# Refining a minibinder against an RNA 2',3'-cyclic phosphodiesterase

The target was an RNA 2',3'-cyclic phosphodiesterase from Psychrilyobacter, and the starting design was a helical minibinder of 63 residues.

Target sequence: MESENKKDLYFIGILPPENLLAEIKKFKKACMKKFNSKRALRLPAHITLVSPFHSEEEKIISLKSALKETLKKDIAVVLNGFSYFGKRVIYIAVEENKELLRLKKNVDDEISKEHKIKSKEADFIPHITIASKDLTEENFTLAWEYFKDIEYKKKFKAEKIIIFKLKDSGWEKFISL

Starting design: MPTVEDIEDALFDLYIEFMAARARARRNGSPADVEKLLEELYAEFRKQAADFLEEYRELKRRQ

Folding the sequences together gives this model.
Amino acid sequence: MESENKKDLYFIGILPPENLLAEIKKFKKACMKKFNSKRALRLPAHITLVSPFHSEEEKIISLKSALKETLKKDIAVVLNGFSYFGKRVIYIAVEENKELLRLKKNVDDEISKEHKIKSKEADFIPHITIASKDLTEENFTLAWEYFKDIEYKKKFKAEKIIIFKLKDSGWEKFISL
Amino acid sequence: MPTVEDIEDALFDLYIEFMAARARARRNGSPADVEKLLEELYAEFRKQAADFLEEYRELKRRQ
């Protein structure tokens, strides 16, 4: 049973379109070059719907249809400026969006059927992280002064949910829905 | 197999989720309700993080 119960790491998110991915990558590179924080570059820009969790691959594949149904129509997402959590995370802010909150809740509900993820009322602040784990408190102060007044307002349609799987090479897209 | 750094990243992602939930609770709640909600949010974070912490300890034992 040991090999049958092998679990890998997955997370679920939404990606902006390619043109915004390129723009946001420039912000992440600025964090690397100016503030010595490069860890966010390991992934393309994304809004996390479900943080990393363990699962068997077969269970992830079995969720495809149900997860596809959680995003039956496109959601207009607005990115607007920069914000932070604590003194460790700088992110691109997402404007309040009831449809995105509903999507998060519905995705959580589907995942919770097979996994230990509590799904209640979503206390969800959608965001796109550009600097995090390897951002020191000192460099956070400098980075926040750099980003706080930069105007960045963009709109895109969220059309797909992406499931990422952790491989030896890092996180890779596993399923696009 | 996840590396030690992969597990540390996952733990930090859970911590970000906790920070986001805490920020929303503080923005929307009364002081008394917020205190109780923060206790619940922290308990949930600890619960989710426990699986990753156990995995972290197992990976360290192999080294």

All structures and binding effects here were computed, not measured, and may be mistaken.

The binder's first helix supplied most of the interface. Near its beginning, the acidic E5, E8 and D9 faced a basic patch formed by target R39, R42 and K133. Farther along, binder I16, M19 and A20 lay against target F85, and R24 reached the region around target D123. From the second helix, F52 rested on target L9, P52 and H54.

Each candidate was made from, and compared with, the best design so far, called the working design. Mutations always refer to binder positions.

## 1. F12V

F12, in the first helix, lay against target R88, V89, S132 and K133. Engineered into the working design, the F12V mutation was predicted to loosen binding. Valine reached only K133, and the salt bridges from binder E8 and D9 to that lysine disappeared. The short side chain probably gave up the ring's contacts without offering anything in exchange.

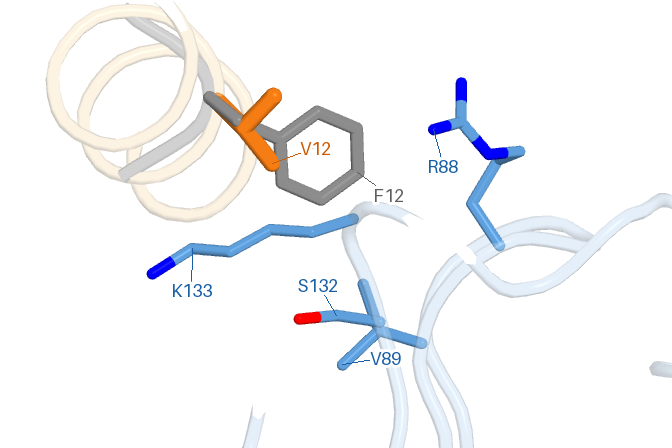
F12V beside target R88, V89, S132 and K133, with the old side chain in gray, the new one in orange and target residues in blue. Dashes in these pictures mark polar contacts in a single prediction; some don't hold up in repeat predictions, and the text doesn't count them.

## 2. R24K

R24, late in the first helix, formed a salt bridge with target E96 and touched D123 and I125. The R24K variant showed improved predicted binding. Lysine gave up E96 but hydrogen bonded to the backbone of target A122 and F124, while keeping contact with D123 and I125. Binder E17 and Q48 also engaged target K120. The compact ammonium group may suit these backbone carbonyls better than arginine's broad, flat tip. R24K entered the working design.

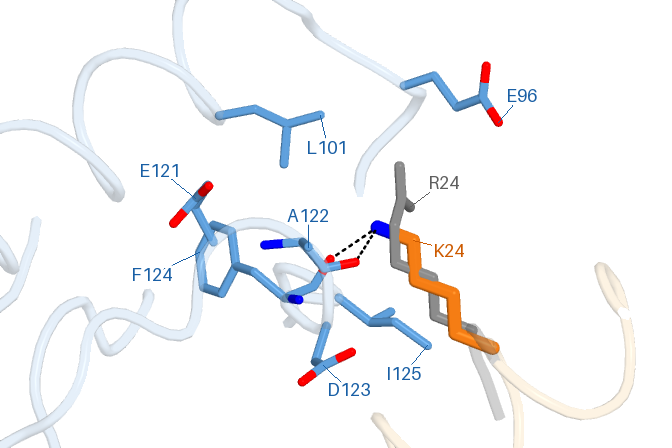
R24K with target E96, A122, D123, F124 and I125.

## 3. D6F/E8Q

Early in the first helix, D6 touched target L166 and E8 paired with target K133. The computed effect of D6F/E8Q on target engagement was a large reduction. Phenylalanine extended to target S169 and G170 as well as L166, but glutamine found no lasting partner. Removing acids beside a basic patch may have been costly, as may the added bulk, and neither mutation could be blamed alone.

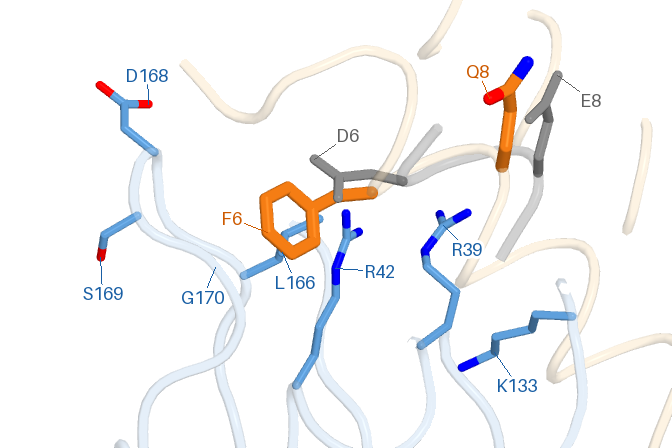
D6F/E8Q with target R39, R42, K133, L166, S169 and G170.

## 4. D6N

This candidate replaced only D6, the neighbor of target L166, with its neutral amide counterpart. When D6N was introduced, predicted binding stayed about the same. Asparagine kept L166 and added target D168, while contacts elsewhere were both gained and lost. The charge at position 6 appeared dispensable in this setting. The working design retained aspartate.

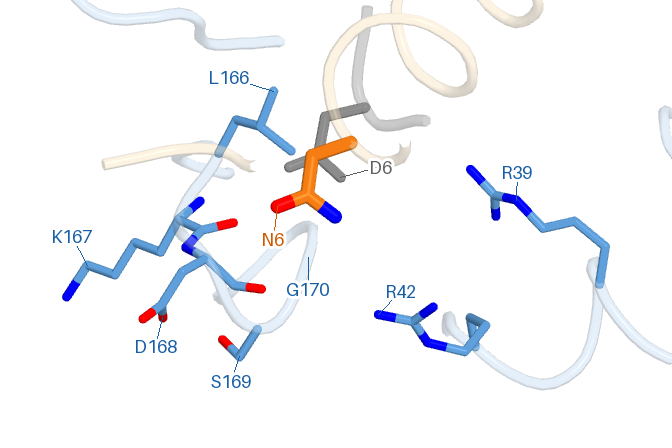
D6N with target R42, L166 and D168.

## 5. L14F/F52L

L14 in the first helix only grazed target S51, whereas F52 in the second sat against target L9, P52 and H54. What L14F/F52L produced in the model was much weaker binding. The new phenylalanine met S51 more fully, but the leucine no longer reached target P52. Aromatic rings often stack well on proline, making that loss a plausible cause, although the larger residue at position 14 may also have contributed.

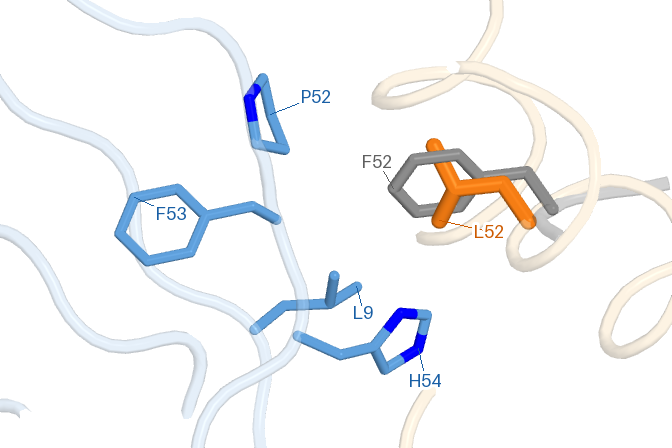
F52L with target L9, P52 and H54.

## 6. F12L/D51E

F12 spanned target R88, V89, S132 and K133, while D51 in the second helix made marginal contact with target K116. Built into the working design, F12L/D51E loosened predicted binding sharply. Glutamate hydrogen bonded to target H54, but leucine held only R88 and K133. As with valine, a smaller nonpolar residue at position 12 covered less of the site. That made F12L the likelier culprit, though this pair could not establish it.

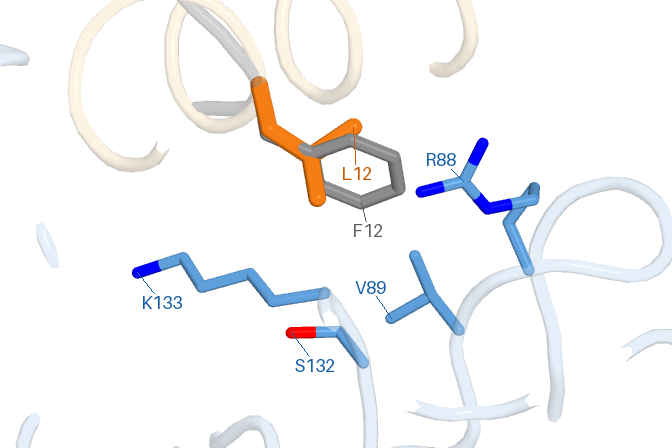
F12L with target R88, V89, S132 and K133.

## 7. A20L

A20, in the first helix, faced target F85 and I125. The A20L variant showed reduced binding in the prediction. Leucine touched the same residues and gained no others, while binder D13 lost target P52 and binder Q48 lost its hydrogen bond to target K120. Alanine may already have filled the available room, so that extra bulk nudged the binder out of place.

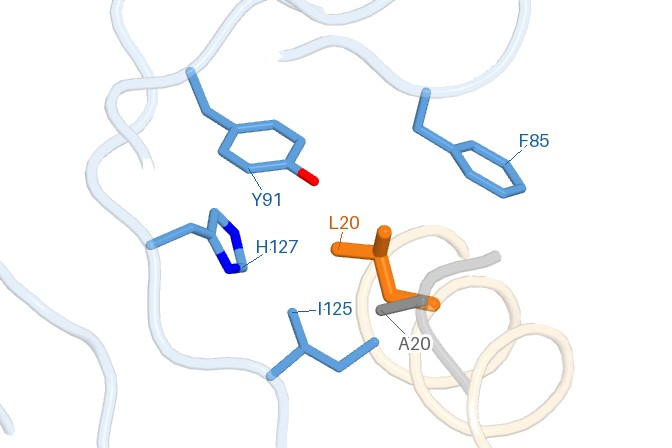
A20L with target F85, Y91, I125 and H127.

## 8. D9Y

D9, in the first helix, formed salt bridges with target R39, R42 and K133. The predicted effect of D9Y on target engagement was a severe loss. The binder could no longer be placed reliably, so no new contacts could be read. Tyrosine presumably failed to replace a small negative group that sat well among clustered positive charges.

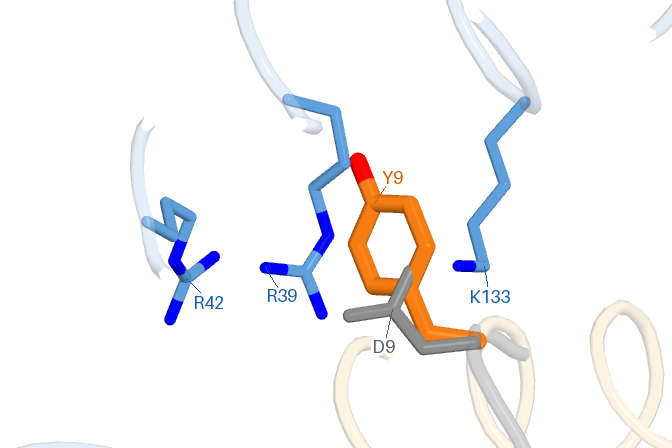
D9Y with target R39, R42 and K133.

## 9. M1K

M1, at the binder's amino terminus, hydrogen bonded to target D168 through its backbone. With M1K introduced, computed binding stayed about level. Lysine made the same bond, as would be expected of a contact that does not involve the side chain, and formed no salt bridge with the aspartate. The mutation was not kept.

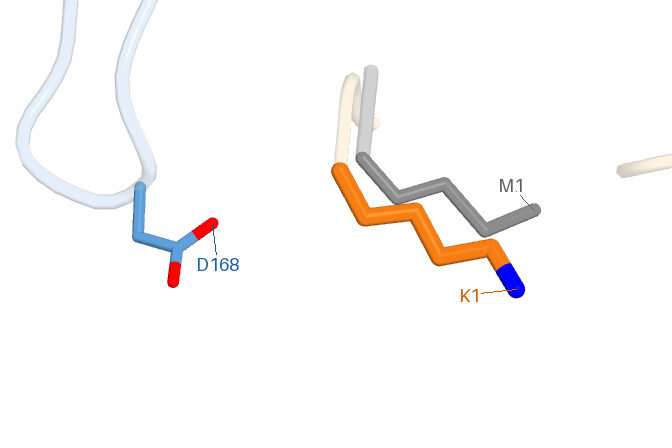
M1K with target D168.

## 10. L41F

L41, in the second helix, made only slight contact with target D123. What L41F produced was far weaker predicted binding. The ring lay against target K120, and binder Q48 lost its hydrogen bond to that lysine. The contacts do not fully explain so large a drop, though the ring may have crowded the target loop or disturbed the fit between the binder's helices.

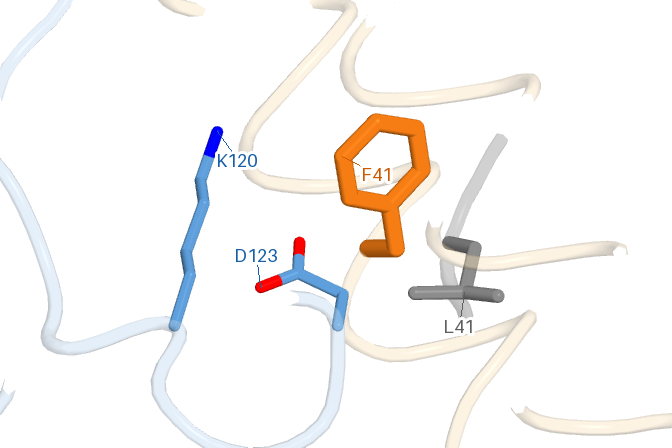
L41F with target K120 and D123.

## 11. P2F

P2, just ahead of the first helix, rested on target L166. Placed in the working design, P2F was predicted to loosen binding greatly. Phenylalanine touched target D8 and L9 as well as L166, but the bond from binder M1 to target D168 vanished, as did the salt bridge from binder E17 to target K120. Proline's rigidity may have positioned the terminus in a way that extra contact could not replace.

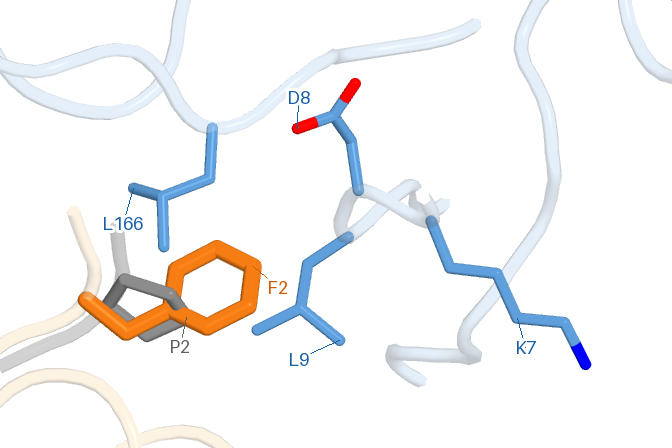
P2F with target D8, L9 and L166.

## 12. D9Q

This candidate returned to D9 and its salt bridges with target R39, R42 and K133. The D9Q variant showed greatly reduced binding in the model. Glutamine hydrogen bonded to R39 and touched K133, but could not form salt bridges. Since both a bulky aromatic and a modest polar residue fared badly here, the negative charge itself was probably what mattered.

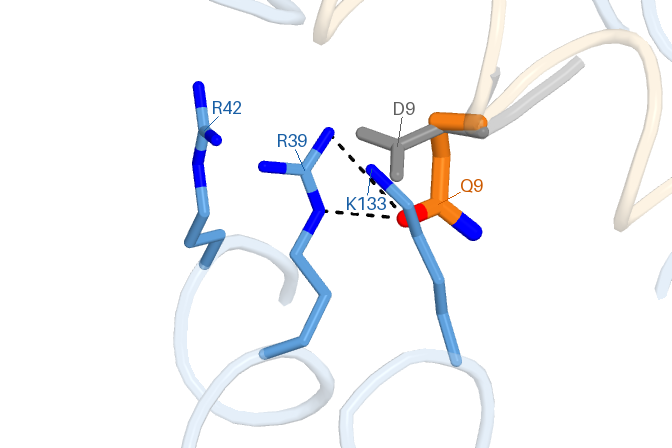
D9Q with target R39, R42 and K133.

## 13. L37R

L37, in the second helix, had no persistent contact with the target. The computed effect of L37R on target engagement was an improvement. Arginine reached target D123 and formed a salt bridge. A long, positive side chain apparently turned an idle position into a useful one without sacrificing existing contacts. L37R joined R24K in the working design.

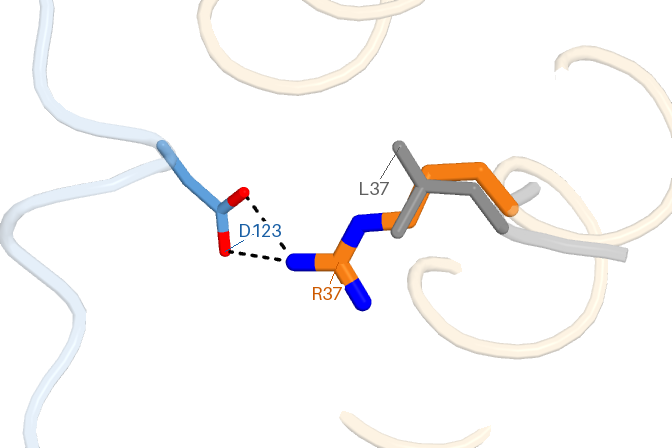
L37R with target D123.

## 14. F12D/D13M

F12 still covered target R88, V89, S132 and K133, and its neighbor D13 touched target P52. When F12D/D13M was introduced, predicted binding improved. Aspartate 12 formed a salt bridge with R88, hydrogen bonded to S132 and stayed against K133. Methionine 13 settled among target F11, L43 and P52. The nearby acids also rearranged, with binder D6 pairing with target R42, and binder E8 with target R39.

The swap plausibly matched each position to its surroundings, putting an acid beside basic residues and a flexible nonpolar chain on a hydrophobic patch. Unlike valine or leucine, aspartate offered polar bonds in return for the lost ring. Neither mutation was tested alone, so the credit belonged to the pair, and both were carried forward.

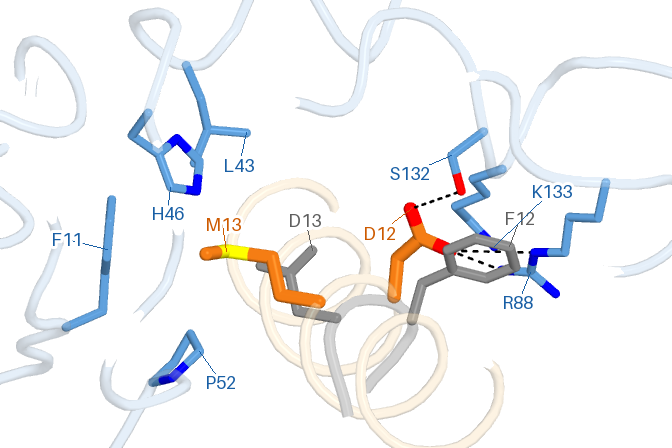
F12D/D13M with target F11, L43, P52, R88, S132 and K133.

## 15. Y15N

Y15, in the first helix, leaned on target R88. What Y15N produced was essentially unaltered predicted binding. Asparagine only brushed R88, and binder Q48 lost a hydrogen bond to the backbone of target K118. The ring seemed to contribute little, perhaps because binder D12 now engaged R88. The working design kept tyrosine.

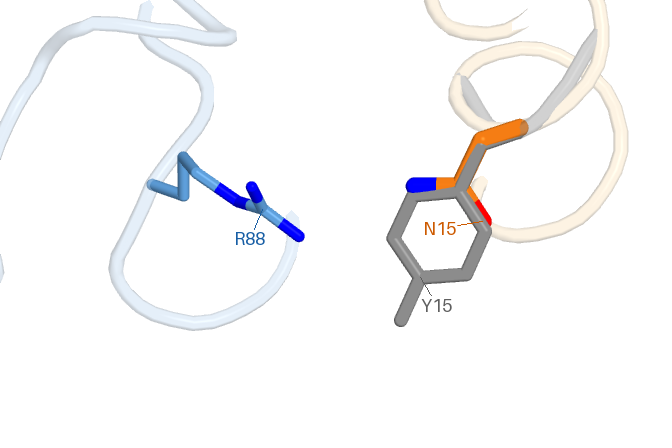
Y15N with target R88.

## 16. D51E

In the current working design, D51 lay just within reach of target H54. Engineered in alone, D51E preserved predicted binding. The longer glutamate made fuller contact with H54, to no evident benefit, and was not adopted. This tolerance pointed toward F12L as the cause of the loss in candidate 6, although the working design had since changed.

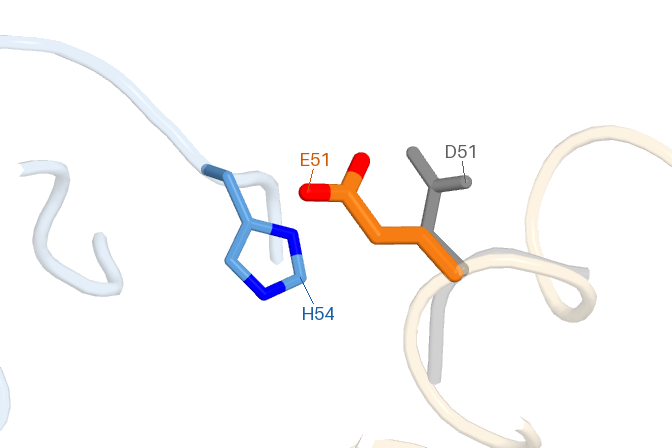
D51E with target H54.

## 17. M13K/A20E

M13 sat among target F11, L43 and P52, and A20 touched target F85. The M13K/A20E variant showed reduced computed binding. Lysine hydrogen bonded to target H46 and T48 but lost L43, while glutamate reached target F124 and bonded to the backbone of I125. Burying charges near nonpolar surfaces may have cost more than these bonds returned. The result also fitted the tight space suggested by A20L, but the two effects could not be separated.

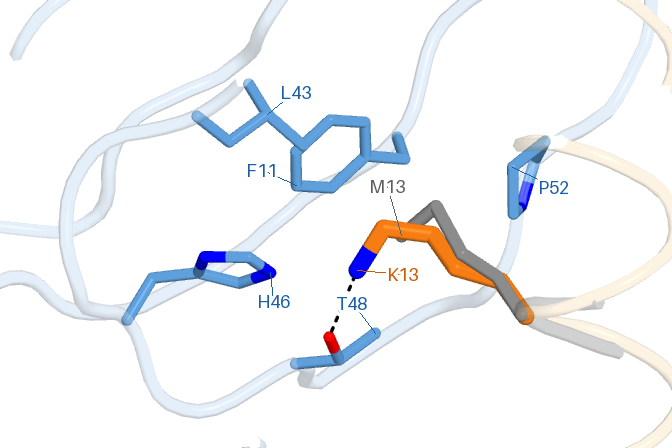
M13K with target F11, L43, H46, T48 and P52.

## 18. D6S/D12A

D6 now paired with target R42 and touched L166, while D12 engaged target R88, S132 and K133. The predicted effect of D6S/D12A on target engagement was a steep decline. Serine retained only L166 and alanine only K133, so both positions lost their salt bridges. The earlier tolerance of D6N might suggest that position 12 mattered more, but that test preceded the pairing of D6 with R42, leaving the question open.

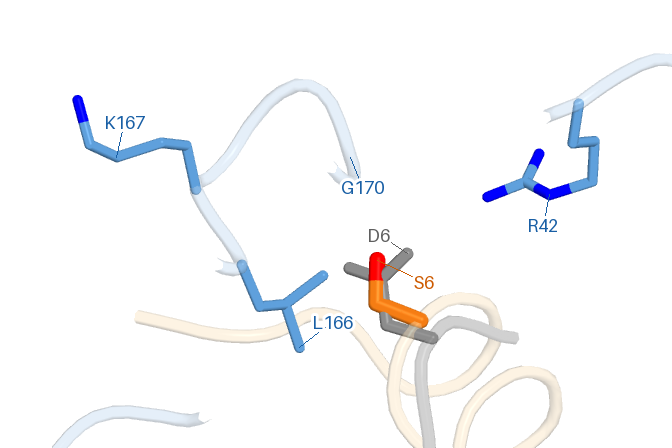
D6S with target R42, L166, K167 and G170.

## 19. E44N

E44, in the second helix, lay against target K118 without forming a salt bridge. Once E44N was introduced, predicted binding remained about the same. Asparagine hydrogen bonded to the backbone of K118, while binder Q48 lost its own bond there. One interaction seemingly replaced the other, and the mutation was not retained.

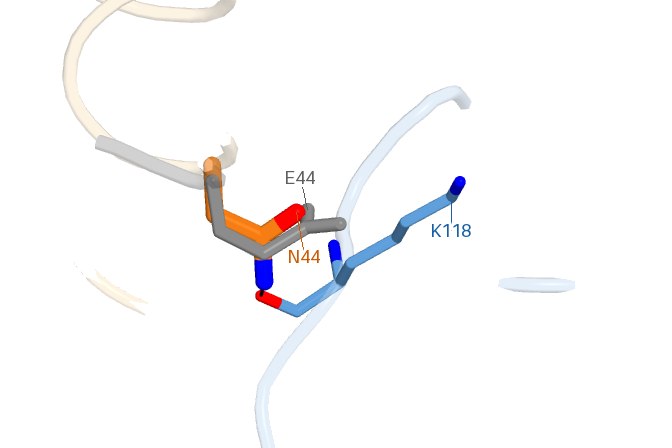
E44N with target K118.

## The final design and what the target favors

The best design was candidate 14, carrying F12D/D13M/R24K/L37R. Its interface was modelled with confidence, and its predicted binding was far better than that of the starting design.

Final design: MPTVEDIEDALDMLYIEFMAARAKARRNGSPADVEKRLEELYAEFRKQAADFLEEYRELKRRQ

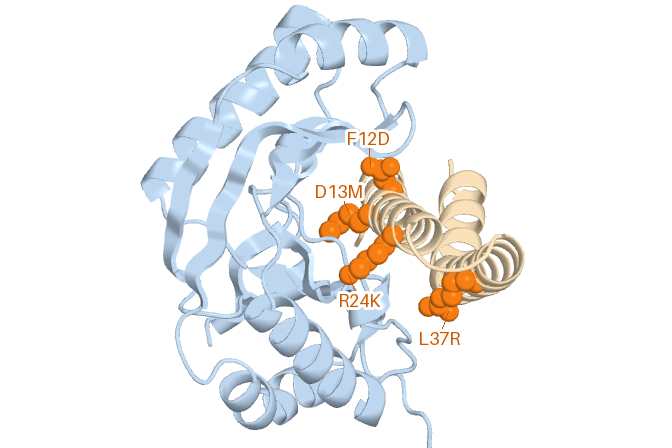
The final complex, with the target in pale blue, the binder in pale orange and side chains that differ from the start as orange spheres.

The predictions favored acids on the early part of the first helix, facing target R39, R42 and R88. The clearest case was binder D9, where both neutral replacements were very costly. Aspartate at position 12 was favored together with methionine at 13, which covered target F11, L43 and P52. Farther along, the preference turned to positive side chains: lysine at 24 for the backbone of target A122 and F124, and arginine at 37 for target D123.

The predictions also favored keeping binder P2, a small residue at 20 and leucine at 41, and probably phenylalanine at 52. Positions 1, 15, 44 and 51 tolerated the substitutions tried. The changes to avoid were neutralizing D9, putting a smaller nonpolar residue at 12, adding bulk at 2, 20 or 41, and charging 13 and 20 together. Extra contact alone was a poor guide, and the predicted gains came where a side chain's charge or polarity suited the surface it faced.